Tuning a nanobody against a Butyrivibrio barstar-domain protein

The starting design is a nanobody that sits against a mostly helical patch of its target, a barstar (barnase inhibitor) domain-containing protein from an unclassified Butyrivibrio.

Target sequence: MTVISTIQRTTTRALNYCMSHEDQTMGQVFYIDLTGISSKEELQALLTKELPLPDYYGSNLDALYDVLTEQGEGWNLIFYNVTKITVDMENYLTKLQKMCKNAANECDNLQIRFFP

Starting design: EVQLLESGGGLVQPGGSLRLSCAASGRTDDILSMAWFRQAPGKERELVSEIFGFGGTRYADSVKGRFTISRDNSKNTLYLQMNSLKPEDTAVYYCNANAYEDGEDVSYWGQGTLVTVSS

Predicted starting complex, target first:
């Protein structure tokens, strides 16, 4: 029942496990390191690397919203080092955060958190 | 919609200090960043400082080390601490908020507060 903490040391591969049904729906955890991100292109490339996005992903916030709300059930996204982005990215990351809040409100089993 | 109201301007001697405030009201959750701009007579409005949602800041070169921007989110209030004031800082100072409303970038401005630096 502590399998999630073990996932952080292995790979970006999603980990699913079974225990109680609610606890076993602890789905895939994705860690997204924002250190040094300085452009929309870099952020979108990072997202494509860390998330299992579909081949048709349009590399924009609307496209990400669609993926999160359509395929993100059970996902736990952890954005960290948010204070280590360049100032030019602050507004885009704030838009991302607002979109993520909206997506998580639409999906009971989608969690998205932002840490310094 | 966001409403911005500046205060704290006035007359000050060179080398003095002032603290400007800008109270934000309305749809403040949509704000991405807030900023201070200034406009001296006969000049274009220029950015003085900006503070962003994750705490990043930037400053015009002419005010670095003398001015400090800050924000109190619990009061929805933006501040500008202005130290070591010079006559060339004389201007009307405007509060600005950049917001993202219904998928669109929108900019809001206050009415301005006058700062005069003179002997």

Residues are numbered sequentially along each chain, not by an antibody scheme. In the binder's CDR1 loop, Asp29 makes a backbone hydrogen bond to target Lys98, and Leu32 rests on target Asn91, Thr94 and Lys95. In CDR2, Phe52, Phe54 and Gly56 gather around target Glu90. In CDR3, Tyr100 and Asp105 meet target Lys95.

Nothing here is measured: every structure and outcome is a computed prediction. Each change is made to the best design so far, called the incumbent.

Could you check whether F54Y is predicted to give the target a stronger partner than the starting design?

Result: No, a far weaker one. In CDR2, Phe54 lies against target Val82, Glu90, Leu93, Thr94 and Gln97, with a backbone hydrogen bond to Glu90. With tyrosine, the binder cannot be placed reliably. The added hydroxyl may be unwelcome in this partly greasy site.

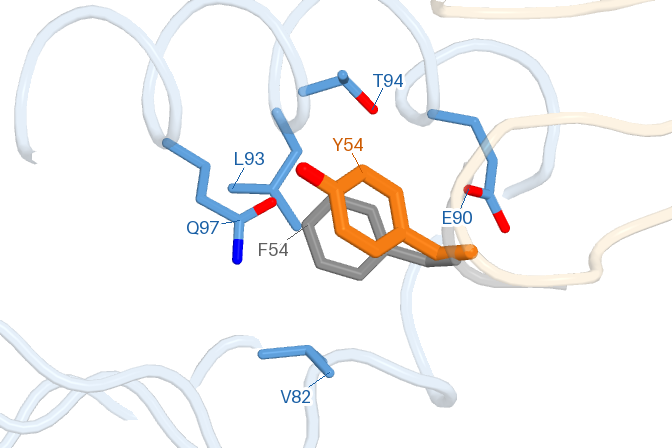
F54Y laid onto the earlier pose, with the old side chain gray, the new one orange, and target Val82, Glu90, Leu93, Thr94 and Gln97 blue. Dashes in these pictures mark polar contacts in a single prediction; some don't hold up in repeat predictions, and the text doesn't count them.

Statement: G56D is expected to impair recognition of the target. True?

Result: True, and severely. Gly56 in CDR2 makes a backbone hydrogen bond to target Glu90, whereas the aspartate design finds no convincing position. A carboxylate here probably repels that glutamate, and the turn may also need glycine's flexibility.

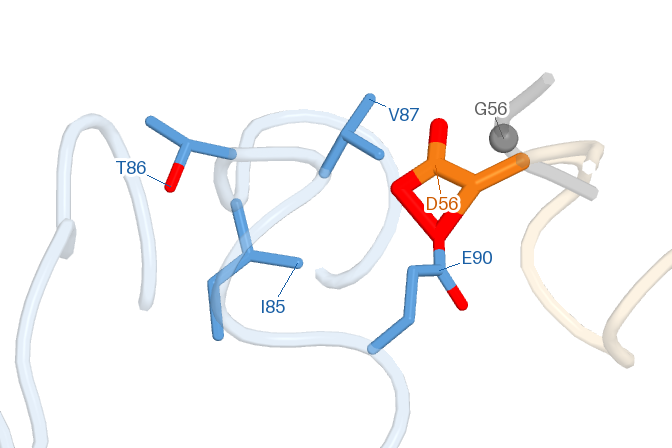
G56D with target Ile85, Thr86, Val87 and Glu90.

True or false: with G103W, the binder is predicted to bind less well than the incumbent?

Result: False; it is expected to bind about as well. Gly103 in CDR3 has no lasting contact, while tryptophan reaches target Leu61 and Asp62. The added contact brings no clear benefit in this design, so the change is not kept.

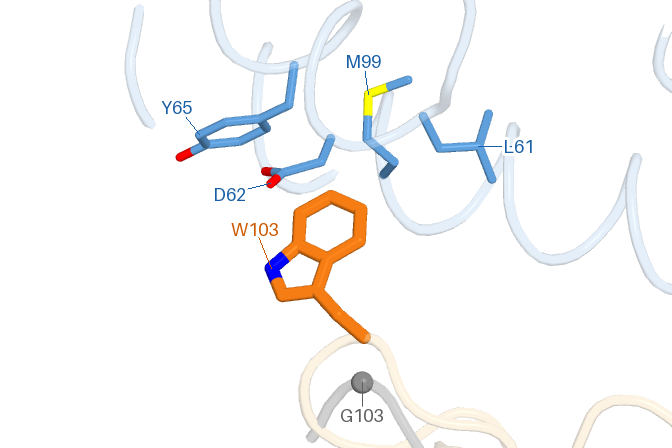
G103W with target Leu61, Asp62, Tyr65 and Met99.

Does Y100V give the target a stronger predicted partner than the incumbent?

Result: No, a much weaker one. Tyr100 in CDR3 leans on target Lys95, and with valine no dependable complex emerges. An aromatic ring can cover the hydrocarbon stem of a lysine, which a short, branched side chain probably cannot reach.

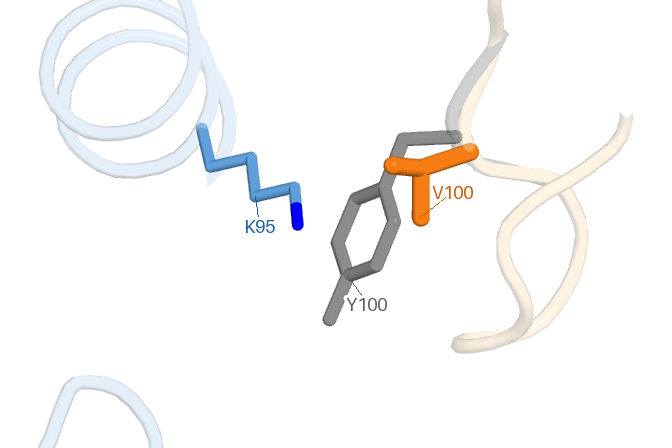
Y100V laid onto the earlier pose, with target Lys95.

Statement: G55L would impair modelled recognition of the target. True?

Result: True, by a wide margin. Gly55 in CDR2 only grazes target Glu90, yet leucine leaves the binder's placement uncertain. So slight a contact hardly explains the loss; the loop may need a backbone shape that glycine adopts most easily.

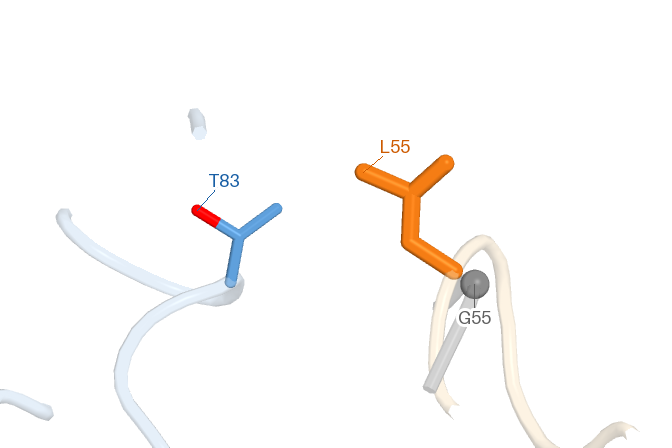
G55L laid onto the earlier pose, with target Thr83.

True or false: with Y100W, predicted binding falls below the incumbent's?

Result: False; predicted binding improves, and this design becomes the incumbent. Where the binder's Tyr100 touches target Lys95, Trp100 lies against both Lys95 and Lys98. The broader ring seems able to span the two lysines, which are about one helical turn apart.

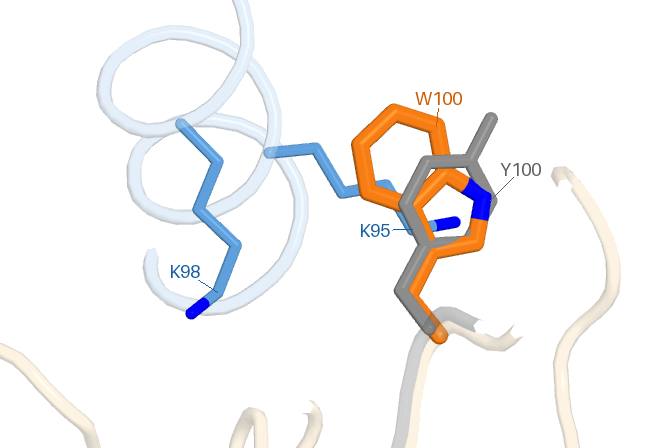
Y100W with target Lys95 and Lys98.

With Trp100 in the binder, could you check whether F54Y makes a stronger predicted partner?

Result: No, a weaker one. Tyr54 keeps phenylalanine's contacts with target Val82, Glu90, Leu93 and Thr94, including the backbone bond, but trades packing against target Gln97 for a hydrogen bond to it. That bond may not repay the cost of taking the hydroxyl out of water.

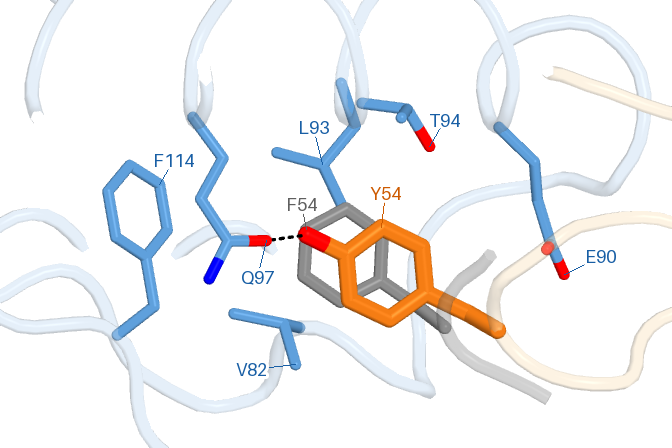
F54Y with target Val82, Glu90, Leu93, Thr94, Gln97 and Phe114.

Statement: F54P is predicted to impair recognition. True?

Result: True, and greatly. The binder's Phe54 supplies both a ring against target Val82 and Leu93 and a backbone hydrogen bond to target Glu90. The proline design has no trustworthy placement. Lacking both an aromatic ring and a backbone NH, proline plausibly fails at both jobs.

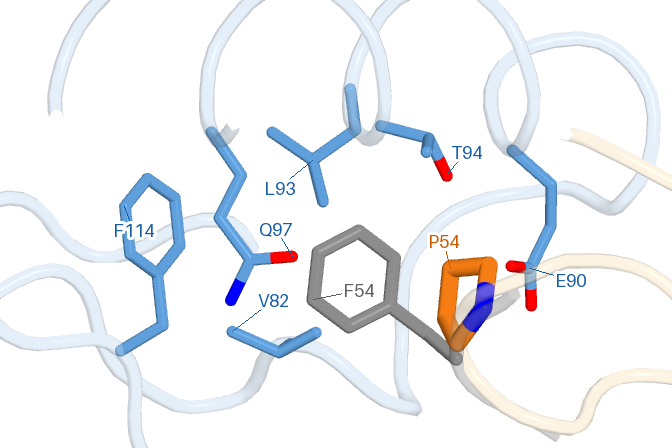
F54P laid onto the earlier pose, with target residues including Val82, Glu90 and Leu93.

True or false: with F52L, the binder is expected to hold the target less well than the incumbent does?

Result: True, far less well. Phe52 in CDR2 covers target Val87, Glu90 and Asn91, while the leucine design settles into no clear arrangement. Leucine is also hydrophobic, so the ring's size and flat face probably matter.

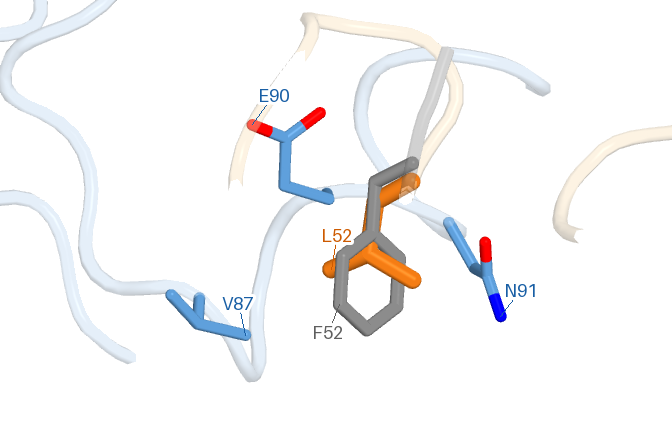
F52L laid onto the earlier pose, with target Val87, Glu90 and Asn91.

Is I31W predicted to give the target a stronger partner?

Result: No, an equivalent one, and the incumbent stays. Ile31 in CDR1 brushes target Lys98, and tryptophan brushes target Thr94 instead. The binder's Asp30 gains a salt bridge to target Lys98, but its Arg27 brings a like charge near that lysine. Binder Asp29 also loses its backbone bond there, and Leu32 leaves target Asn91. Gains and losses appear to cancel.

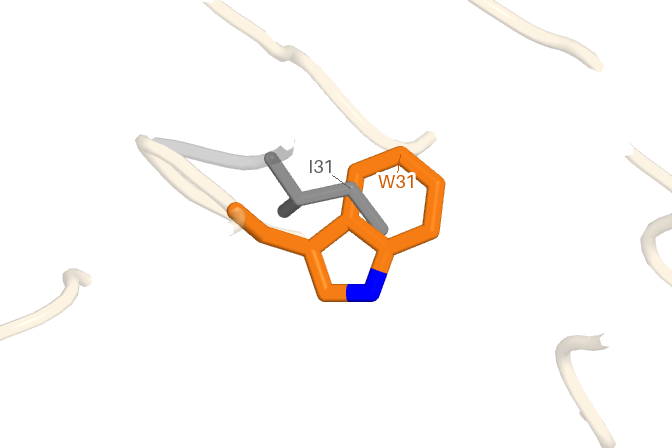
I31W, with no target residue close enough to be drawn.

Statement: D105P would impair computed recognition of the target. True?

Result: True, and badly. Asp105 in CDR3 forms a salt bridge with target Lys95; with proline, no credible docking remains. Losing the charge is a likely cause, though proline could also distort the loop.

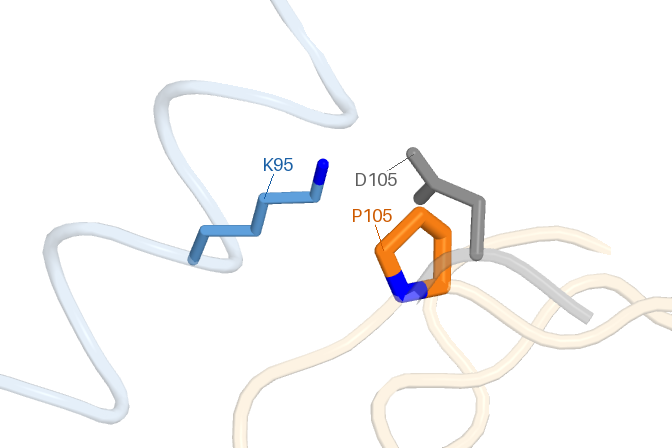
D105P laid onto the earlier pose, with target Lys95.

True or false: with I31Y, the binder no longer matches the incumbent in predicted binding?

Result: False; the two are about level, and the binder keeps Ile31. Isoleucine skims target Lys98, and tyrosine skims both that lysine and target Thr94. The position seems too peripheral for a ring to add much.

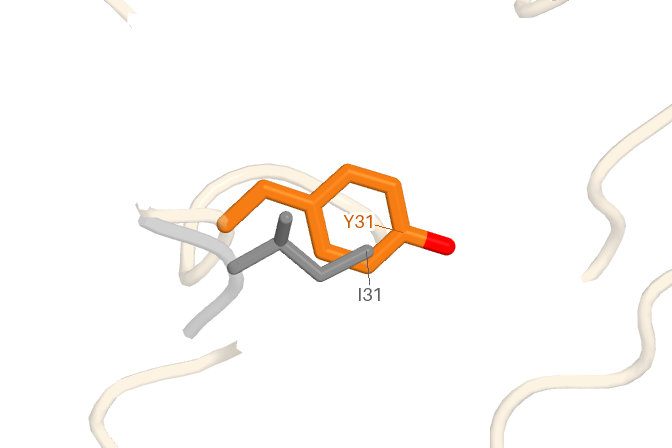
I31Y, with no target residue near enough to be shown.

Could you check whether G103W, made alongside the binder's Trp100, yields a stronger predicted partner?

Result: Yes, a stronger one, which becomes the incumbent. In place of a glycine with no steady contact, Trp103 lies against target Arg13, Leu61, Asp62 and Tyr65, and binder Leu32 gains contact with target Lys98. The large ring suits leucine and tyrosine neighbours. Since the same change is neutral with Tyr100 in the binder, Trp100 may help position CDR3 to use this patch.

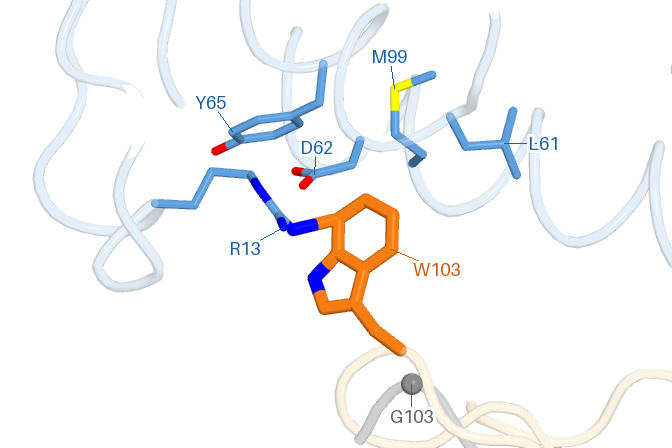
G103W with target Arg13, Leu61, Asp62, Tyr65 and Met99.

Statement: G53L is expected to impair recognition. True?

Result: True, and heavily. Gly53 in CDR2 lightly touches target Glu90 and Thr94. Leucine presses on that threonine, but binder Leu32 loses target Asn91, binder Phe52 loses target Val87, and binder Phe54 loses its backbone bond to target Glu90. The long side chain appears to wedge its neighbours away.

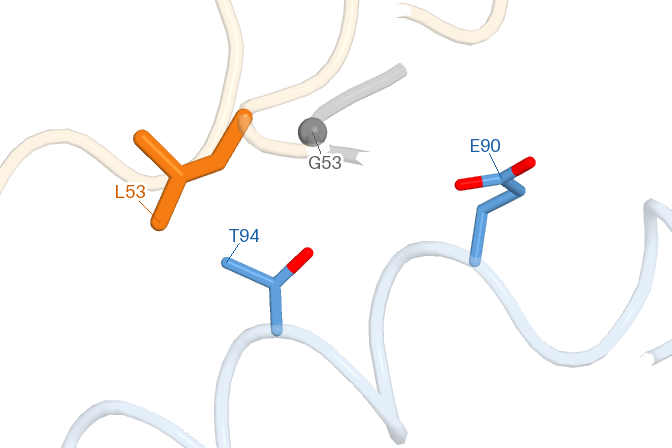
G53L with target Glu90 and Thr94.

True or false: with I31L, modelled binding is poorer than the incumbent's?

Result: False; it is much the same, and the change is not kept. The binder's faint contact at this position moves from target Lys98 to Thr94, and its Leu32 no longer rests on that lysine. Neither shift seems to matter much.

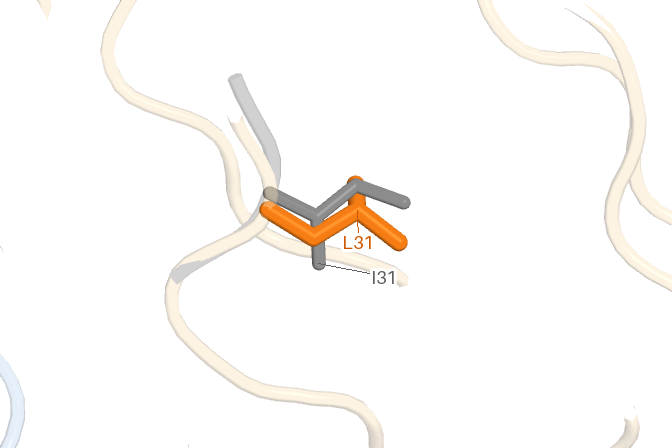
I31L, with no target residue close enough to appear.

Does G53P give the target a stronger predicted partner than the incumbent?

Result: Yes, a stronger one, and the change is carried forward. Where glycine only grazes target Glu90 and Thr94, Pro53 nestles against both and against Asn91. Backbone hydrogen bonds appear from binder Ser33 to target Asn91 and from binder Gly55 to target Glu90. Binder Phe54 gains target Ile85 while giving up Thr94 and Gln97, and binder Leu32 loses target Lys98. Proline's compact ring may fill a gap too small for leucine while holding the loop in a useful shape.

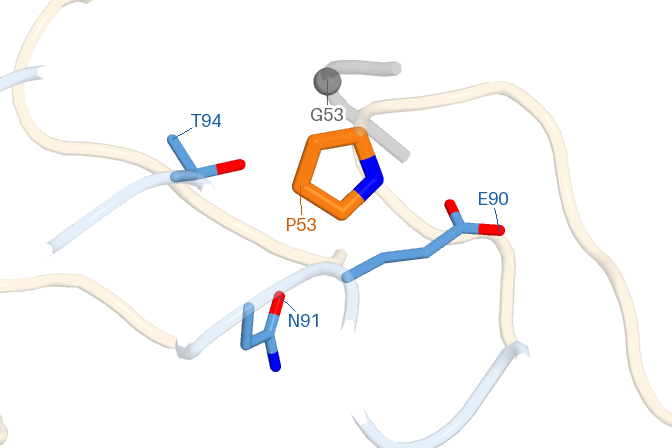
G53P with target Glu90, Asn91 and Thr94.

Statement: G55P would impair predicted recognition. True?

Result: True, and sharply. The binder's Gly55 now makes a backbone hydrogen bond to target Glu90, and with proline the complex is no longer well defined. Proline cannot donate that bond. As leucine also fares badly here, the turn probably depends on glycine.

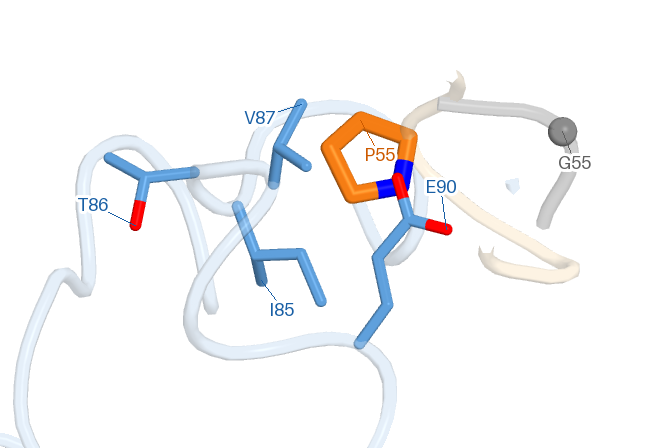
G55P laid onto the earlier pose, with target Ile85, Thr86, Val87 and Glu90.

True or false: with W100D, the binder is predicted to bind less well than the incumbent?

Result: True, so the incumbent stays. In it, Trp100 contacts target Leu61, Lys95 and Lys98. Aspartate retains only Lys95, with no salt bridge, and binder Pro53 loses target Thr94. An acid beside lysines looks attractive, but broad aromatic coverage appears to be worth more here.

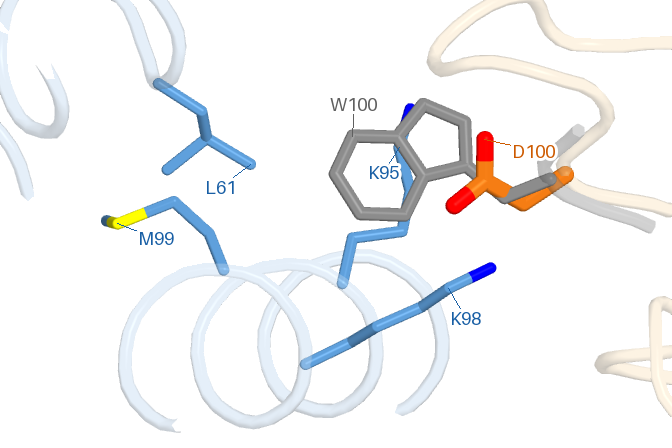
W100D with target Leu61, Lys95, Lys98 and Met99.

The best design overall combines Y100W, G103W and G53P. It is predicted to bind far better than the starting design, and its interface is modelled with confidence.

Final design: EVQLLESGGGLVQPGGSLRLSCAASGRTDDILSMAWFRQAPGKERELVSEIFPFGGTRYADSVKGRFTISRDNSKNTLYLQMNSLKPEDTAVYYCNANAWEDWEDVSYWGQGTLVTVSS

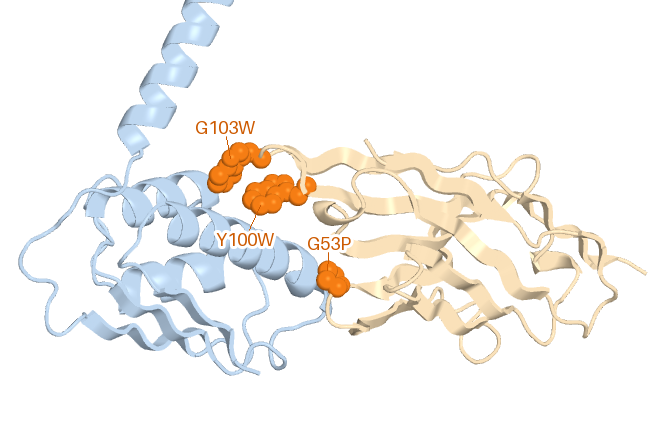
The whole final complex, with the target pale blue, the binder pale orange, and the side chains that differ from the start as orange spheres.

The predictions favor a binder whose CDR2 wraps target Glu90 with backbone hydrogen bonds from positions 54, 55 and 56. That loop does best with phenylalanine at 52 and 54 against the nearby hydrophobic side chains, compact proline at 53, and glycine at 55 and 56. In CDR3 they favor tryptophan at 100 across target Lys95 and Lys98, an accompanying tryptophan at 103 on target Leu61, Asp62, Tyr65 and Met99, and aspartate at 105 to pair with target Lys95.

Binder Asp29, Leu32 and Ser33 also line the modelled interface, and binder Arg58 forms a salt bridge with target Asp88, though no design tests these positions directly. Binder position 31 accepts several large side chains without clear gain.

The predictions argue against a hydroxyl on the binder's ring at 54, the loss of an aromatic ring at 52, 54 or 100, a long side chain at 53, leucine at 55, an acid at 56, and proline at 54, 55 or 105.